# Recognition of a RepL domain protein by a minibinder

A tyrosine on a β-strand was the landmark of this site, meeting both a helix and a strand of the starting binder. It belonged to the target, a plasmid replication protein RepL domain-containing protein from Bacillaceae. All structures and binding effects described here were computed, not measured.

Target sequence: MIGYNDFSERYSPKLMNKENRGVGMEGDLDFQKAKPFLEDILVLHGMSKGVARLLYEMIPYVNQENQIIINAFLKKELAEKTRMSKGTIDNTLTKLTEAGLFTRLDRGAYQIHSVLLEVHNLLQEKAVKVVMTYTTKDRNIESGGTT

Starting minibinder, 66 residues: HLTYAEVVARARREFEEYKAIARERAKDPHIKETIVELRELPGEIVRITVTFPYRSREEVEAVLAQ

Computed backbone of the complex, before any changes:
Amino acid sequence: MIGYNDFSERYSPKLMNKENRGVGMEGDLDFQKAKPFLEDILVLHGMSKGVARLLYEMIPYVNQENQIIINAFLKKELAEKTRMSKGTIDNTLTKLTEAGLFTRLDRGAYQIHSVLLEVHNLLQEKAVKVVMTYTTKDRNIESGGTT
Amino acid sequence: HLTYAEVVARARREFEEYKAIARERAKDPHIKETIVELRELPGEIVRITVTFPYRSREEVEAVLAQ
């Protein structure tokens, strides 16, 4: 009698009423749209939500091969935009690398995990899907395309 | 390496974290509906999927205008 089923559980909470909804600020509309995704990806990788602004400010500097060169000039600009010290940015880059969201290619050069590129789909108002696969050997995170 | 019972326990524990994320996103007018699914698959695999169906710009404006 015990049936082995394709067991699944789905959870999808309803939108909170107006009193509990966050309010976007006019000057940061694109960040307010990107922020929840970036925060969630950070949490999924054991990182602080506070890193979301730094990731957002890096996006314009990512090249077509999903790489970013963070030289002294860019680091200073990022520090100003995020109000983080250069030392804090350095520590955060190390943590992003340890979490697997960045891969260091060379001094100041990083490959960015493809899951972070899904933020472009968010800015184009597309759905984004993140898949975590757990096995006896490992846990993998990948993004799945949706239209 | 984990036993499958340990895999399921880990996945279920993390699934509760992902549900908490979805609950927080329900407060965000830019998120239409965050969907979190857990599925046990053949071959000692558990898969969790988080779907972020964001609102269009028009939909956000309508929600905020109310």

That tyrosine, target Tyr134, lay on a strand that paired with the binder's second strand. Each mutant was compared with the reference, the best design up to that point, beginning with the starting binder.

## 1. Positions 15 and 40

The first mutant carried asparagine in place of Phe15, which rested against target Glu9, and tyrosine in place of Glu40, whose backbone paired with target Phe7. Predicted binding was far worse than that of the reference. No reliable complex emerged, leaving the cause unresolved.

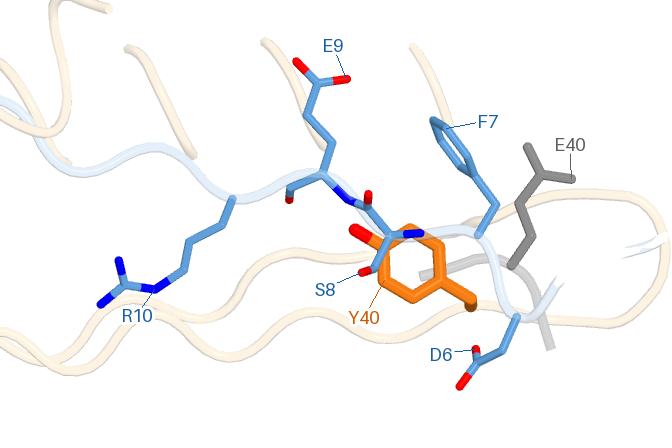
Tyrosine in place of Glu40 near target Phe7 and Glu9, with the old side chain gray, the new one orange and target residues blue. The close-ups each come from a single predicted structure, whose polar contacts are dashed; the description keeps to bonds found in a majority of the models.

## 2. Positions 57 and 63

The binder's second helix received glutamate in place of Arg57 and tryptophan in place of Val63. Arg57 had sat near target Lys33 and made a backbone hydrogen bond with target Glu125; Val63 had no lasting contact. This mutant was predicted to bind more strongly and became the reference.

Glu57 found no steady partner, while Trp63 lay against target Leu15 and Lys18, with a backbone hydrogen bond to the latter. Relief of repulsion from Lys33, the larger nonpolar surface, or both may have helped.

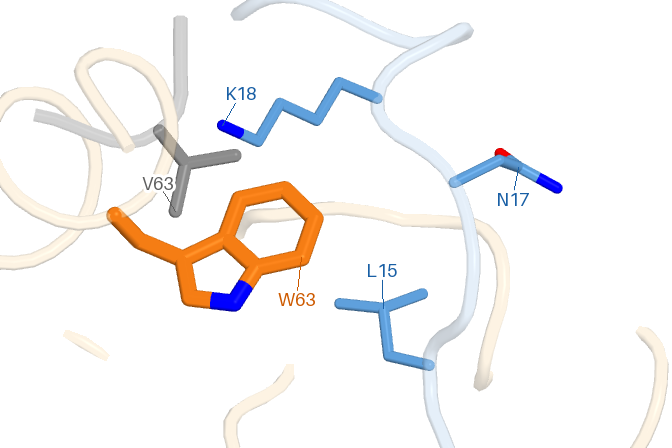
Tryptophan in place of Val63, beside target Leu15, Asn17 and Lys18.

## 3. Positions 12 and 52

Glutamine stood in place of Arg12, which touched target Phe7 and formed a salt bridge with Glu9. Aspartate stood in place of Phe52, a strand residue that met target Asp40 and paired with Val128. Computed binding came out far weaker, with no dependable pose. A carboxylate beside Asp40 would plausibly be repelled, although the lost salt bridge could also have mattered.

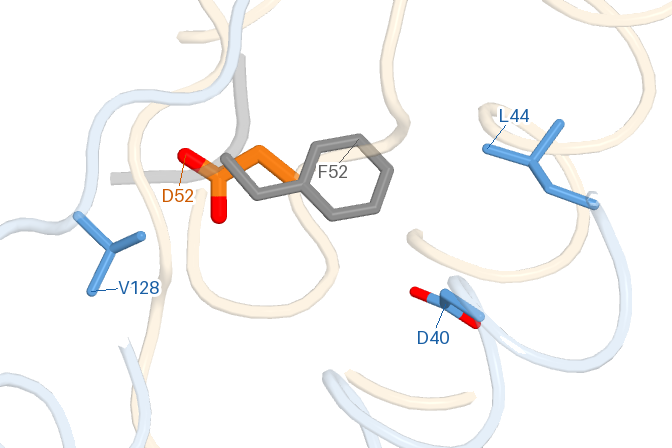
Aspartate in place of Phe52, with target Asp40, Leu44 and Val128.

## 4. Positions 25 and 36

This mutant had lysine in place of Arg25, a salt-bridge partner of target Asp40, and tyrosine in place of Val36, whose backbone bonded to target Tyr11. The pair was expected to weaken binding. Lys25 kept the bridge, but Tyr36 lost the backbone bond and only grazed target Phe7, suggesting disturbed pairing along the binder's first strand.

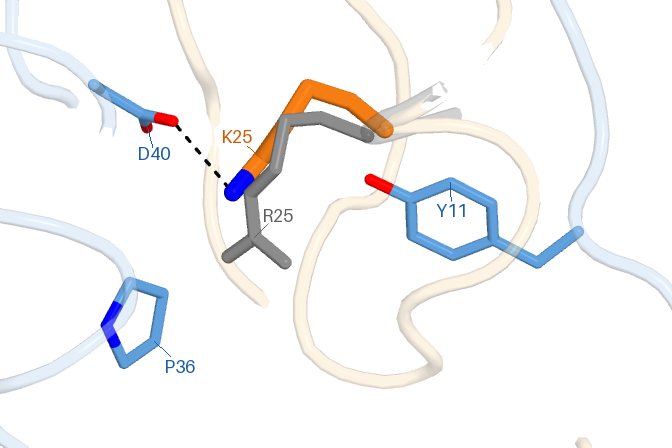
Lysine in place of Arg25, with target Tyr11, Pro36 and Asp40.

## 5. Positions 15 and 25

Lysine in place of Arg25, facing target Asp40, returned with arginine in place of Phe15, a neighbor of target Glu9. Modelled binding was impaired. Lys25 again held its bridge, whereas Arg15 made no stable contact despite its complementary charge. Lost aromatic packing may have contributed, but a cost from lysine could not be excluded.

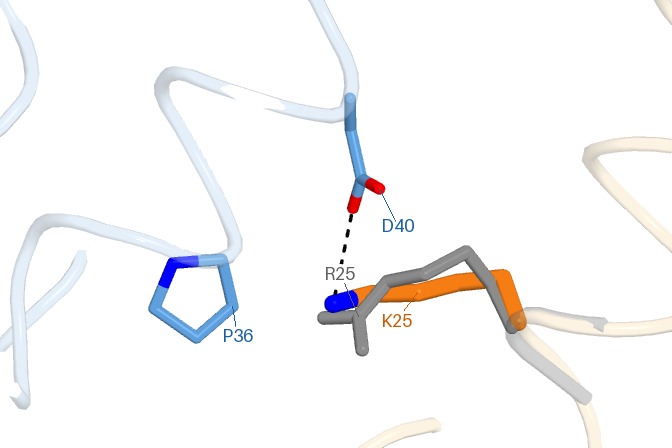
Lysine in place of Arg25, with target Pro36 and Asp40.

## 6. Positions 7 and 14

The first helix took glutamate in place of Val7 and tyrosine in place of Glu14. Val7 had covered target Tyr134 through Thr136, while Glu14 hydrogen-bonded to Tyr134 and formed a salt bridge with target Arg139. Predicted binding was far worse, and no credible pose was found. Adding charge at a packing site and removing it from an ion pair were both plausible penalties.

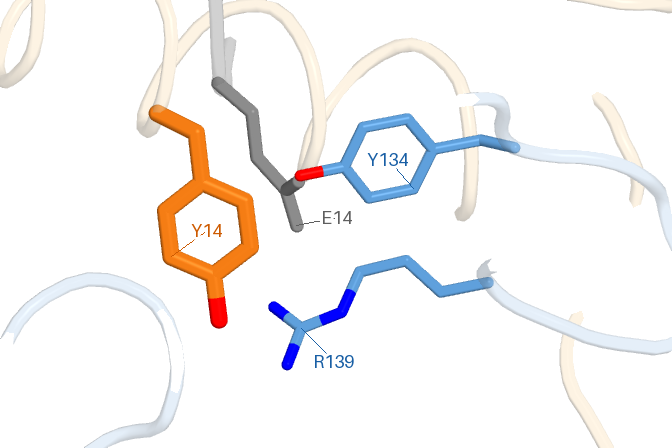
Tyrosine in place of Glu14, with target Tyr134 and Arg139.

## 7. Positions 14 and 28

Methionine in place of Glu14, the partner of target Tyr134 and Arg139, accompanied tyrosine in place of Asp28, a loop residue without steady contacts. The mutant was predicted to bind far less strongly and could not be placed reliably. Both replacements of Glu14 thus pointed to a need for its carboxylate, though neither was tested alone.

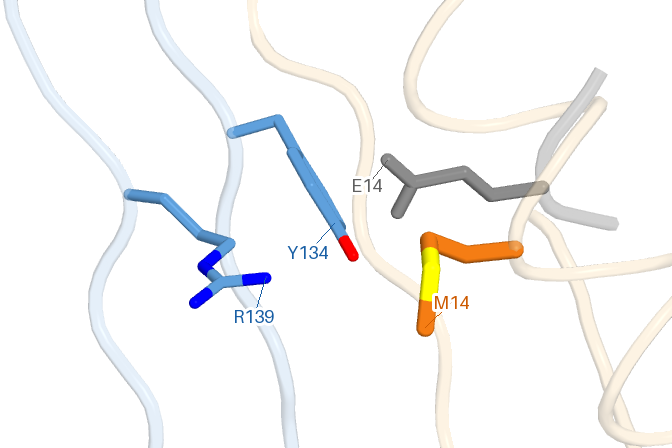
Methionine in place of Glu14, with target Tyr134 and Arg139.

## 8. Positions 8 and 22

Leucine appeared in place of both Val8, which had no regular partner, and Ala22, which nestled against target Tyr11 and Pro13. Computed binding came out weaker. Leu8 remained unengaged and Leu22 kept only Tyr11. Although the helix gained contacts elsewhere, a small side chain may have fitted position 22 better.

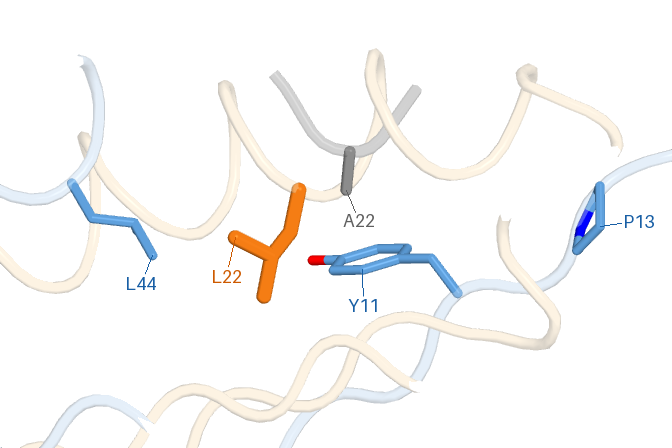
Leucine in place of Ala22, with target Tyr11, Pro13 and Leu44.

## 9. Positions 19 and 59

Tryptophan stood in place of Lys19, which formed an ion pair with target Glu9 and touched Tyr11, and tyrosine in place of the unengaged Glu59. Together they hindered predicted binding. Neither ring found a lasting partner, the binder shifted, and its Tyr54 lost contact with target Phe37, Lys126 and Val128. The missing ion pair was one possible cause.

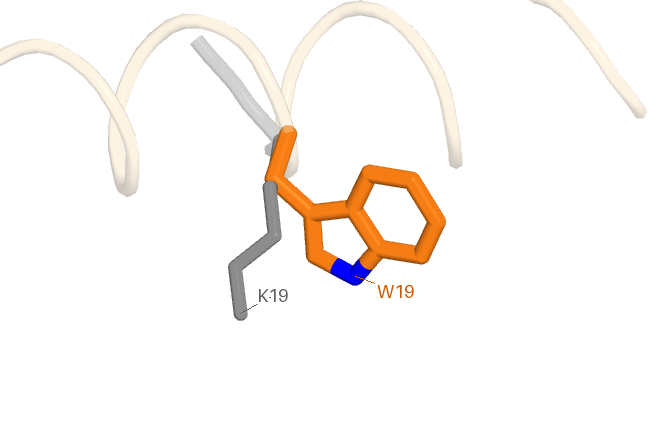
Tryptophan in place of Lys19, with no target residue near enough to draw.

## 10. Positions 18 and 40

Glutamate in place of Tyr18 came with methionine in place of Glu40. Tyr18 had lain on target Leu44 and Met132 and hydrogen-bonded to Arg139; Glu40 had paired with the backbone of target Phe7. The replacements were expected to weaken binding greatly. No trustworthy pose resulted, but burying a charge against leucine and methionine would probably be costly.

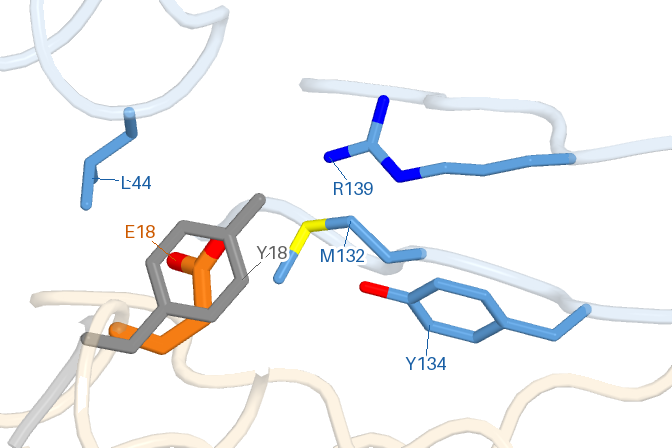
Glutamate in place of Tyr18, with target Leu44, Met132, Tyr134 and Arg139.

## 11. Positions 10 and 18

This mutant bore tyrosine in place of Arg10, which touched target Tyr134 and the like-charged Arg139, and valine in place of Tyr18, which met target Leu44, Met132 and Arg139. Modelled binding was roughly preserved, and the reference stood.

In a shifted pose, Tyr10 kept both neighbors, while Val18 retained only Met132. A smaller nonpolar residue may have sufficed at position 18, or reduced repulsion at position 10 may have offset a loss.

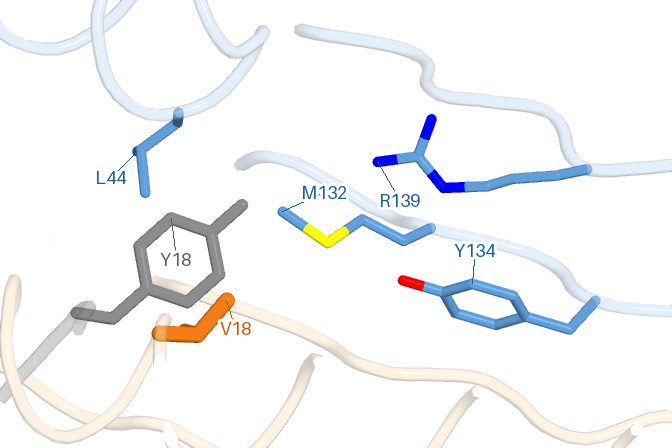
Valine in place of Tyr18, with target Leu44, Met132, Tyr134 and Arg139.

## 12. Positions 57 and 59

The second helix received aspartate in place of Glu57 and glutamine in place of Glu59; neither glutamate had engaged the target steadily. Predicted binding was far better, and this mutant became the reference.

Asp57 formed a salt bridge with target Lys33 despite lying near target Glu125, while Gln59 stayed unengaged. As the pose shifted, binder Arg25 gained a bridge to target Glu39 and a hydrogen bond to the Pro36 backbone. Binder Phe52 reached target Val130, although binder Tyr54 gave up some contacts. The shorter acid may have favored this seating, but removal of the charge at position 59 could have shared the credit.

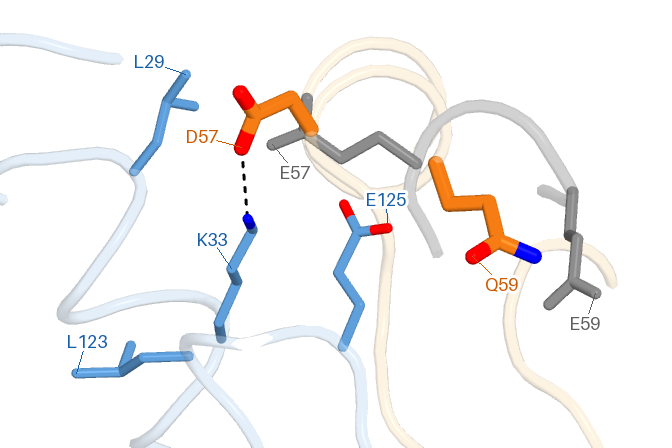
Aspartate in place of Glu57 and glutamine in place of Glu59, with target Leu29, Lys33 and Glu125.

## 13. Positions 44 and 49

Isoleucine stood in place of Glu44, a loop residue that skimmed target Tyr134 through Thr136, and phenylalanine in place of Thr49, which leaned on target Lys129. The mutant was predicted to bind far less strongly. Ile44 gained a backbone bond to Tyr134, but Phe49 merely brushed target Val128. The binder moved, and its Tyr18 and Ile48 lost their packing against target Met132, which probably outweighed the new bond.

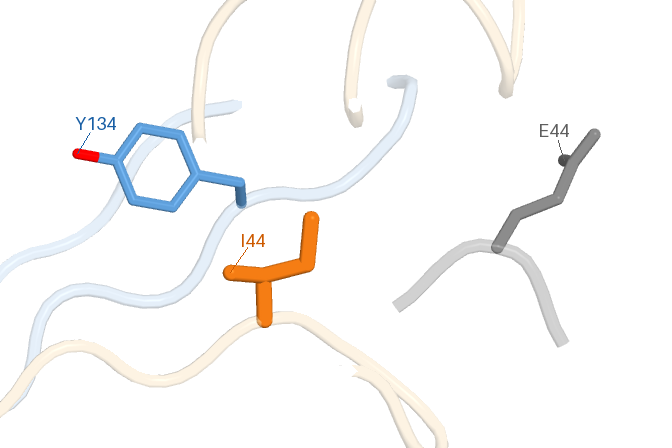
Isoleucine in place of Glu44, beside target Tyr134.

## 14. Positions 21 and 25

Tyrosine in place of Ile21 accompanied phenylalanine in place of Arg25. Ile21 had touched target Asp40, and Arg25 had engaged target Pro36, Glu39 and Asp40. Computed binding came out far weaker. In an altered pose, Tyr21 met target Val43 and Leu44, and Phe25 met Asp40 and Leu44. Aromatic packing apparently could not make up for the salt bridges to this acidic helix.

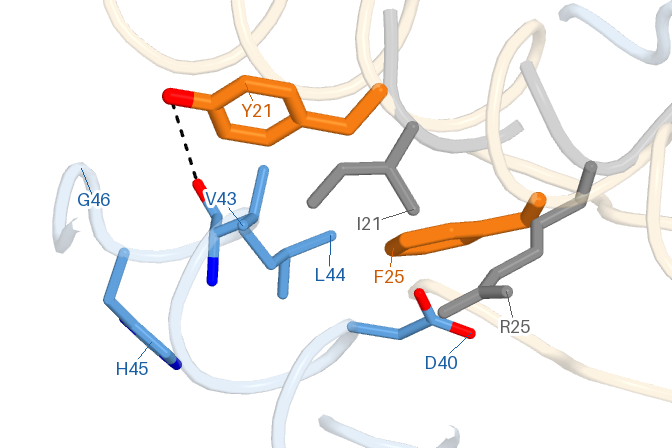
Phenylalanine in place of Arg25 and tyrosine in place of Ile21, with target Asp40, Val43 and Leu44.

## 15. Positions 48 and 57

Threonine stood in place of Ile48, which lay against target Met132 and Tyr134, and glutamate in place of Asp57, the partner of target Lys33. The pair greatly hindered predicted binding. The pose shifted, Thr48 kept only its backbone bond to Met132, and Glu57 made no bridge. Lost hydrophobic packing and lost charge pairing were both likely contributors.

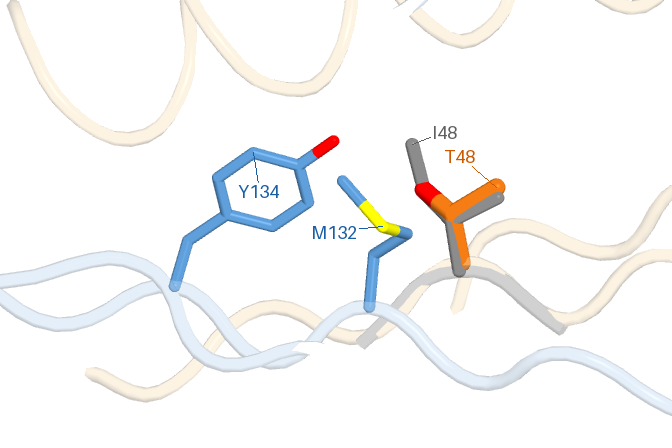
Threonine in place of Ile48, with target Met132 and Tyr134.

## 16. Positions 35 and 48

Alanine in place of Ile35, a strand residue then without steady contacts, joined threonine in place of Ile48, the neighbor of target Met132 and Tyr134. These replacements were expected to weaken binding greatly. In the shifted complex, Ala35 scarcely reached target Arg10 through Ser12, and Thr48 held Met132 but not Tyr134. Since Asp57 was retained this time, the result strengthened the case for isoleucine at position 48 without isolating it.

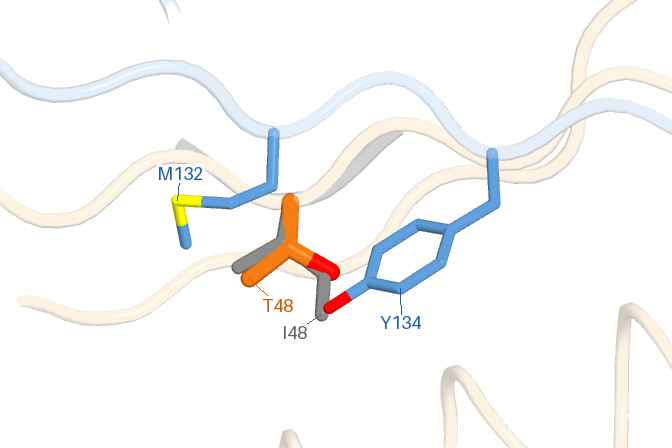
Threonine in place of Ile48, beside target Met132 and Tyr134.

## What the target favored

The best design was mutant 12, whose predicted binding was far better than that of the starting binder. It carried aspartate in place of Arg57, glutamine in place of Glu59 and tryptophan in place of Val63. Its interface was modelled with confidence, although Trp63 no longer made a steady contact.

Final sequence: HLTYAEVVARARREFEEYKAIARERAKDPHIKETIVELRELPGEIVRITVTFPYRSDEQVEAWLAQ

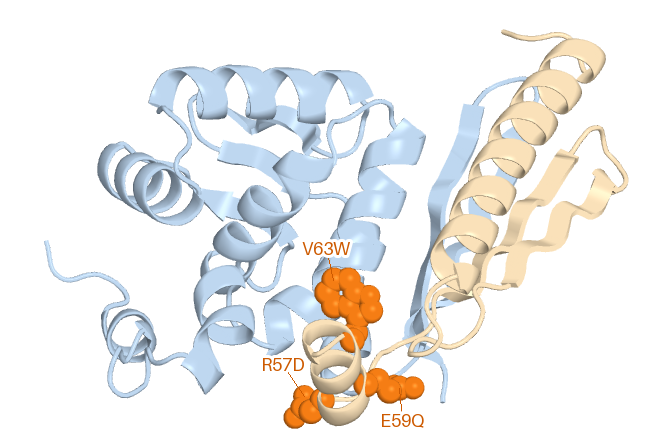
The final complex, with the target pale blue, the binder pale orange and side chains that differ from the start as orange spheres.

The predictions favored a binder strand paired through Val46, Ile48, Val50 and Phe52 with the target backbone from Tyr134 to Val128. Nonpolar side chains accompanied this pairing: Ile48 over target Met132 and Tyr134, Phe52 against target Phe37, Ile41 and Val130, and tyrosine, or possibly valine, at position 18 over Met132.

Around that core they favored complementary charges: binder Glu14 for target Arg139, binder Arg25 for target Glu39 and Asp40, and the short acid Asp57 for target Lys33. They argued against removing those charges, placing polar or charged groups at positions 48 and 52 or an acid at 18, and adding bulk at positions 22 and 49. Because every mutant carried paired replacements, each preference at a single position remained an inference.